# An antibody Fv against the cereblon CULT domain

The starting design was an antibody Fv seated mainly on two cysteine-bearing loops and the neighbouring strands of the CULT domain of cereblon from Drosophila willistoni. All structures and binding outcomes here were computed, and none was measured.

Target: ESVFYCRYCNSSLAYCSDLFAMSKHGVQTQYCNSAGYIHETNTVYRVMTHAIGYSGEPTTEFSWFPGYQWHIILCKFCAQHVGWEFKAVQPNLTPKLFFGLAGSSVRIGK

Starting design: VH: QVQLVQSGAEVKKPGASVKVSCKAFGYTFTEYLIHWVRQAPGQGLEWVGWIHAENGDTRYAQKFQGRVTMTRDTSISTAYMELSRLRSDDTAVYYCARLEILGTEWSMSWGQGTMVTVSS VL: DIQMTQSPSSVSASVGDRVTIACQASQYVGFFLNWYQQRPGKAPQLLIYKATSLASGVPSRFSGSGSGTDFTLTINSLQPEDFATYYCQQLKNGIWTFGGGTKLEIK

Numbering is sequential along each chain. Binder residues carry HC (heavy chain) or LC (light chain), and unprefixed residues are the target's.

HC Leu33, Trp50 and His52 together covered Cys9, Phe77 and Cys78, while CDR-H2 hydrogen-bonded to Asn10 and Ser11. CDR-H3 lay across Tyr54, Leu74, Lys76 and Ala79, and the light chain reached Tyr8, Ser55 and Gln80.

## The heavy chain around His50 and Lys76

Swapping in HC Glu31→Leu left a far weaker predicted binder. This CDR-H1 position still rested against His50, but CDR-H3 lost both its backbone hydrogen bond and its packing with Tyr54. A hydrophobic side chain probably suited this polar spot poorly.

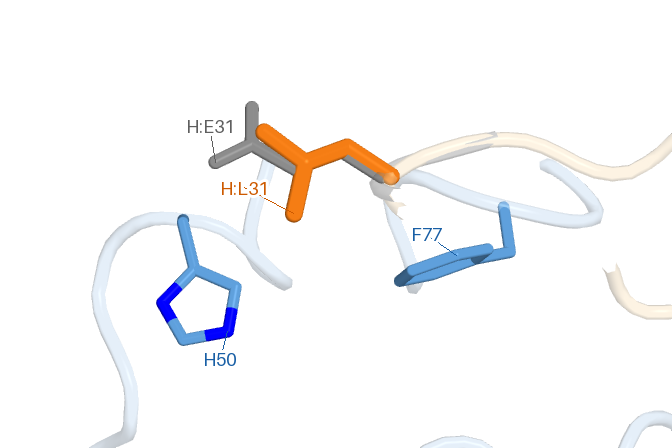
HC Glu31→Leu beside His50 and Phe77, with the old side chain gray, the new one orange and target residues blue. In every panel, a dashed line is a polar contact in that particular model; a bond that most other predictions lack is treated as absent in the text.

In CDR-H3, HC Ile101→Tyr weakened predicted binding. The ring kept isoleucine's contacts with Lys76 and Ala79 and added Phe77 and Cys78, but HC Leu33 left Cys78, HC Thr104 left Tyr54, and LC Lys50 lost its bond to Ser55. The extra bulk seemed to unseat other parts of the interface.

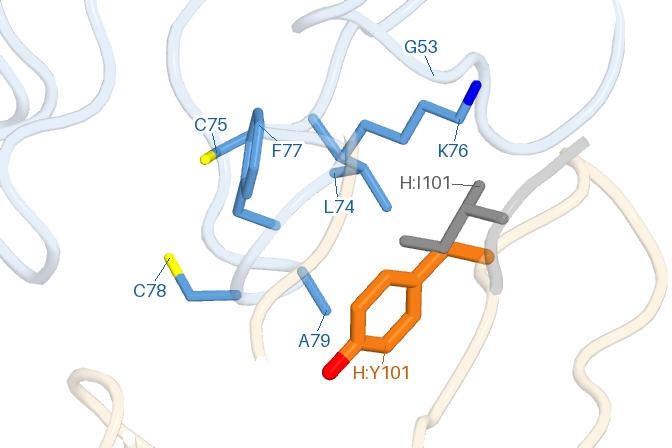
HC Ile101→Tyr with Gly53 and the stretch from Leu74 to Ala79.

The HC Tyr32→Val substitution in CDR-H1 was about neutral for predicted affinity. Tyrosine had only grazed Lys76 and Phe77, and valine still brushed Phe77, so there was apparently little to lose. The starting design remained the baseline.

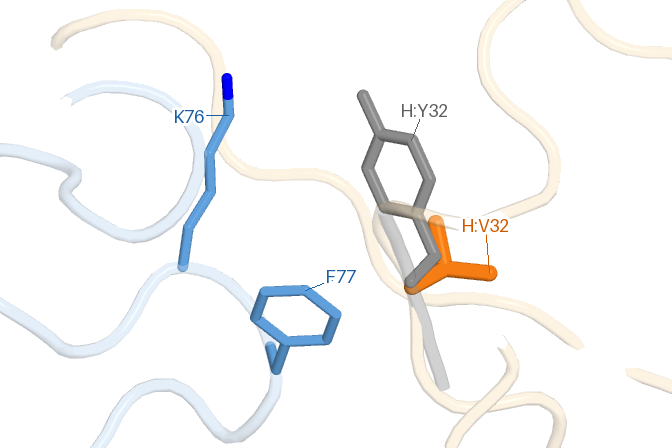
HC Tyr32→Val near Lys76 and Phe77.

According to the prediction, HC Tyr32→His made the binder better at holding the target, and this mutant became the baseline. Histidine itself hardly met Phe77, but HC Leu33 now reached Cys9 and HC His52 settled against Ser11. The benefit may have been indirect, although valine had brought the same Cys9 contact without a gain.

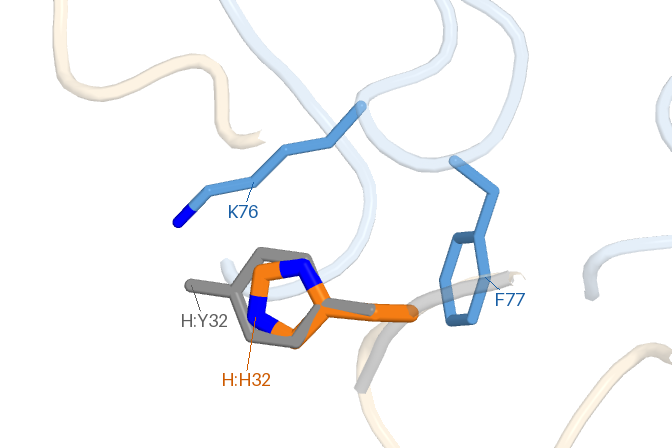
HC Tyr32→His near Lys76 and Phe77.

## The Cys9 loop and the surrounding CDRs

With HC His52→Asn, HC Glu100→Asp and LC Lys92→Tyr together, the modelled complex was slightly tighter than the baseline, and all three were carried forward. In CDR-H2, asparagine stayed against Phe77 and traded histidine's hydrogen bond to Ser11 for one to the Cys9 backbone. HC Asp100 in CDR-H3 just reached Lys76, and LC Tyr92 in CDR-L3 skimmed Gln80 as lysine had. Elsewhere, HC Glu31 gained a salt bridge to Lys76 and HC Glu54 bonded to Ser12. No single mutation could be credited.

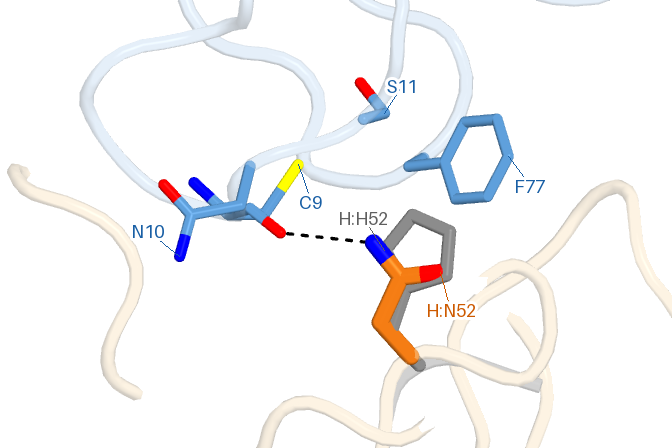
HC His52→Asn among Cys9, Asn10, Ser11 and Phe77.

Introducing HC Asn52→Ser, HC Ile101→Tyr and LC Lys50→Gln (in CDR-L2) gave a much weaker predicted binder. The old residues had engaged Cys9 and Phe77, the patch around Lys76, and Ser55, respectively. The mutant could not be placed reliably on the target, so its contacts offered no explanation. The tyrosine was a suspect, having already hurt on its own.

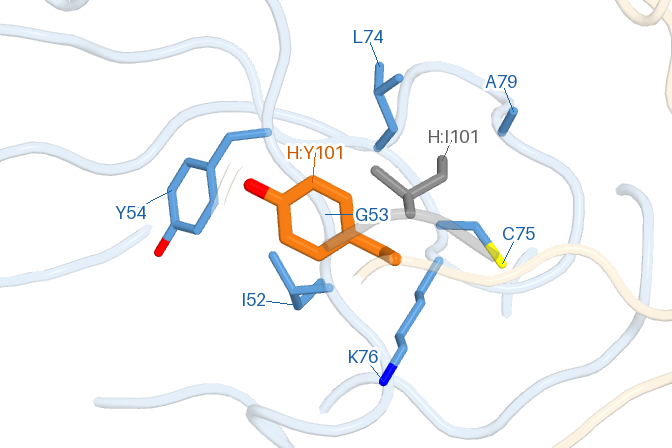
HC Ile101→Tyr with Gly53, Tyr54, Leu74, Lys76 and Ala79.

## The rim at Gln80, His50 and Ser55

In CDR-L1, LC Phe32→Leu strengthened predicted binding and joined the baseline. Phenylalanine had leaned on Gln80, whereas leucine only grazed Ala79 and Gln80, and HC Ile101 lost Leu74. Those contacts did not explain the gain; perhaps the ring had been awkward to accommodate.

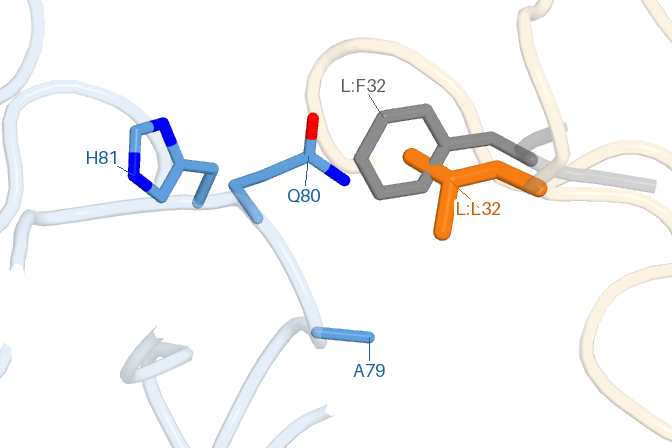
LC Phe32→Leu beside Ala79, Gln80 and His81.

The HC Glu31→Tyr substitution sharply reduced predicted affinity. Glutamate had lain against His50 and held Lys76 through both a backbone hydrogen bond and a salt bridge, while the mutant had no dependable binding geometry. As with leucine, exchanging the acid for a more hydrophobic, uncharged group appeared costly.

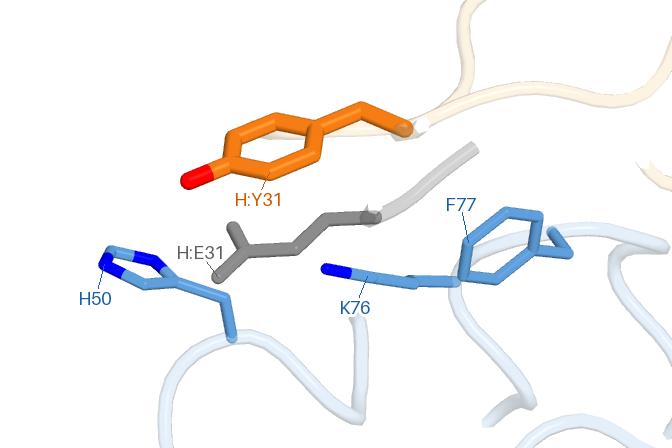
HC Glu31→Tyr with His50, Lys76 and Phe77.

By the prediction, HC Thr104→Glu in CDR-H3 made the binder worse at holding the target. Threonine had sat against Tyr54 and Ser55; glutamate instead lay on Ser55 and Gly56 and bonded to their backbones. Meanwhile, the Lys76 salt bridge, one bond to Ser12 and the HC Ile101 contact with Ala79 disappeared, which may have outweighed the gains.

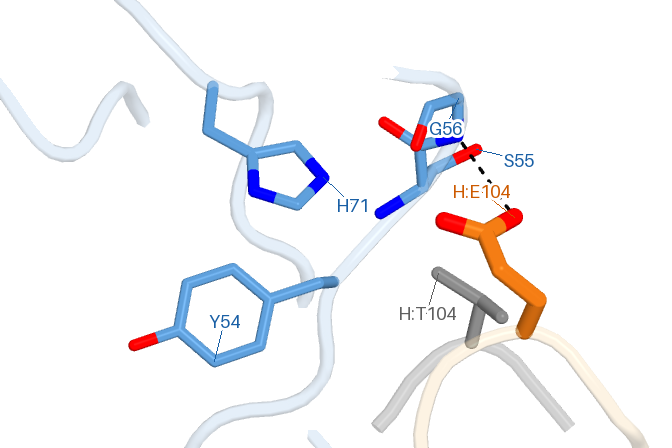
HC Thr104→Glu near Tyr54, Ser55, Gly56 and His71.

The complex with LC Leu32→Ser was computed to be about as tight as the baseline, which kept leucine. Serine gave up the faint contacts with Ala79 and Gln80, and a backbone bond to Gln80 passed from LC Asn93 to LC Tyr92. This suggested that removing phenylalanine had mattered more than adding leucine.

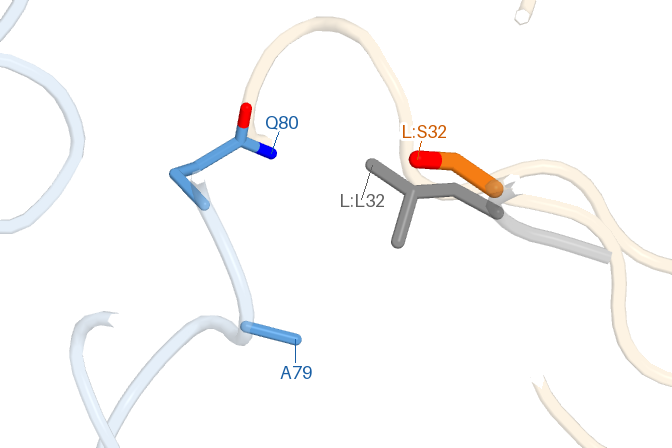
LC Leu32→Ser near Ala79 and Gln80.

Swapping in HC Glu31→Asp left a roughly equal predicted binder, and glutamate stayed. The shorter acid preserved the His50 packing and the backbone bond to Lys76, but not the salt bridge. Acidic character therefore seemed more important than that particular ion pair.

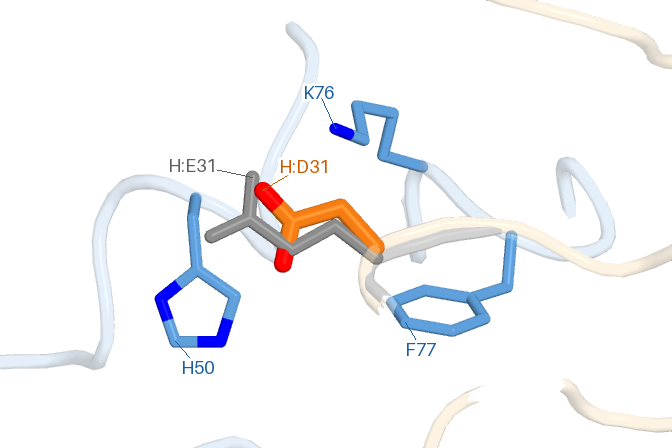
HC Glu31→Asp with His50, Lys76 and Phe77.

## Side chains facing Tyr8, Cys9 and Phe77

In CDR-H2, HC Trp50→Leu greatly weakened predicted binding. The indole had covered Cys9, whereas leucine made no lasting contact. HC Asn52 also lost Phe77, and the Lys76 salt bridge moved from HC Glu31 to HC Asp100. Leucine was probably too small to span the gap to the target loop.

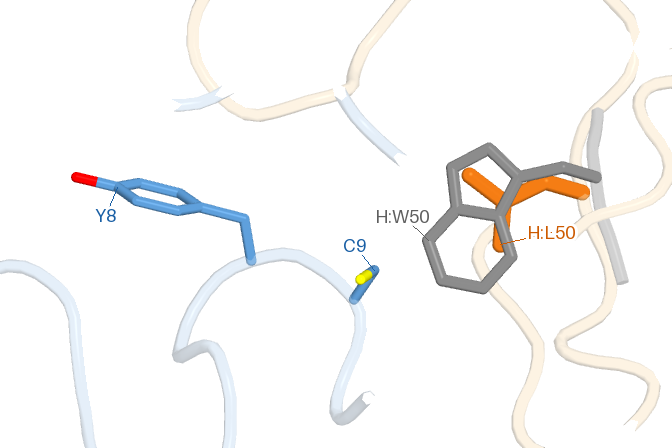
HC Trp50→Leu beside Tyr8 and Cys9.

The LC Asn93→Gly substitution in CDR-L3 was essentially neutral for predicted affinity and was not kept. Packing against Tyr8 vanished, but the backbone bond to Gln80, which needs no side chain, survived.

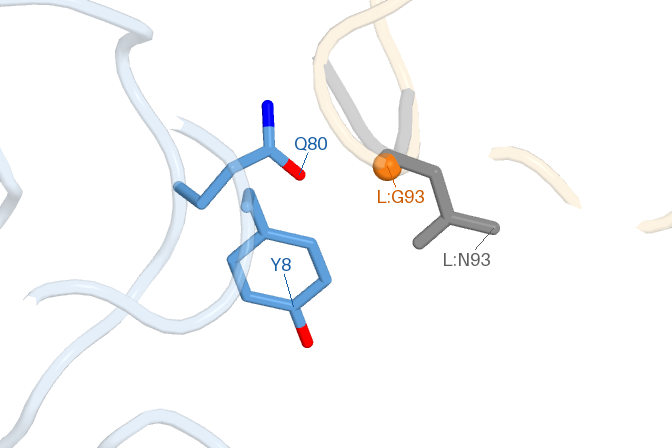
LC Asn93→Gly with Tyr8 and Gln80.

According to the prediction, HC His32→Asp loosened the binder's hold on the target. In this baseline histidine rested on Lys76, while aspartate merely brushed Phe77. Lys76 again switched from HC Glu31 to HC Asp100, and HC Glu54 left Phe77. Another acid here may have disturbed the charge arrangement around the lysine.

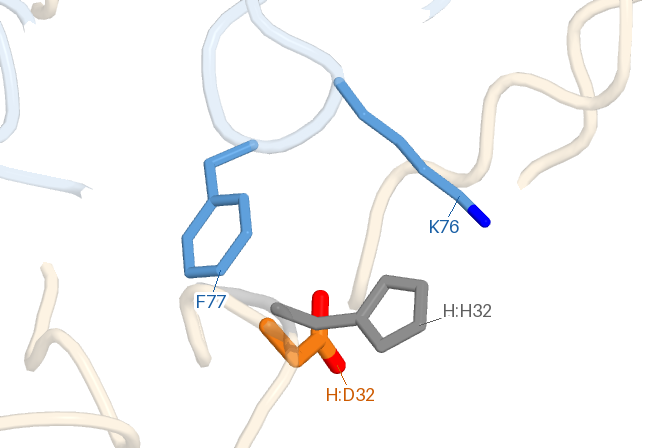
HC His32→Asp near Lys76 and Phe77.

## The whole interface

The best design combined HC Tyr32→His, His52→Asn and Glu100→Asp with LC Phe32→Leu and Lys92→Tyr, and was predicted to bind far better than the start.

Final design: VH: QVQLVQSGAEVKKPGASVKVSCKAFGYTFTEHLIHWVRQAPGQGLEWVGWINAENGDTRYAQKFQGRVTMTRDTSISTAYMELSRLRSDDTAVYYCARLDILGTEWSMSWGQGTMVTVSS VL: DIQMTQSPSSVSASVGDRVTIACQASQYVGFLLNWYQQRPGKAPQLLIYKATSLASGVPSRFSGSGSGTDFTLTINSLQPEDFATYYCQQLYNGIWTFGGGTKLEIK

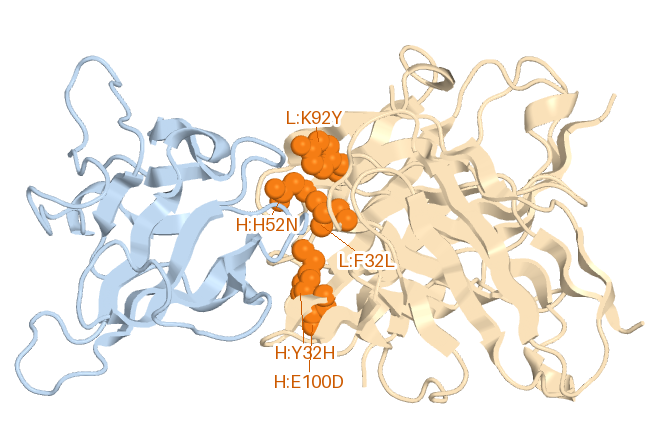
The final complex, with the target pale blue, the binder pale orange and side chains that differ from the start as orange spheres.

The predictions favored an acid at HC 31, facing His50 and Lys76, and tryptophan's broad ring at HC 50, over Cys9. They preferred histidine at HC 32, compact isoleucine and threonine at HC 101 and HC 104, and leucine or serine over phenylalanine at LC 32. Asparagine at HC 52 was supported only as part of a combination.

HC Leu33 and HC Trp106 supplied hydrophobic packing, and CDR-H2 side chains bonded to Asn10 and Ser12, though none of these was varied. The changes to avoid were leucine or tyrosine at HC 31, an acid at HC 32 or HC 104, tyrosine at HC 101, and shrinking HC 50. Overall, the predictions favored preserving the surrounding network over adding contacts at one position.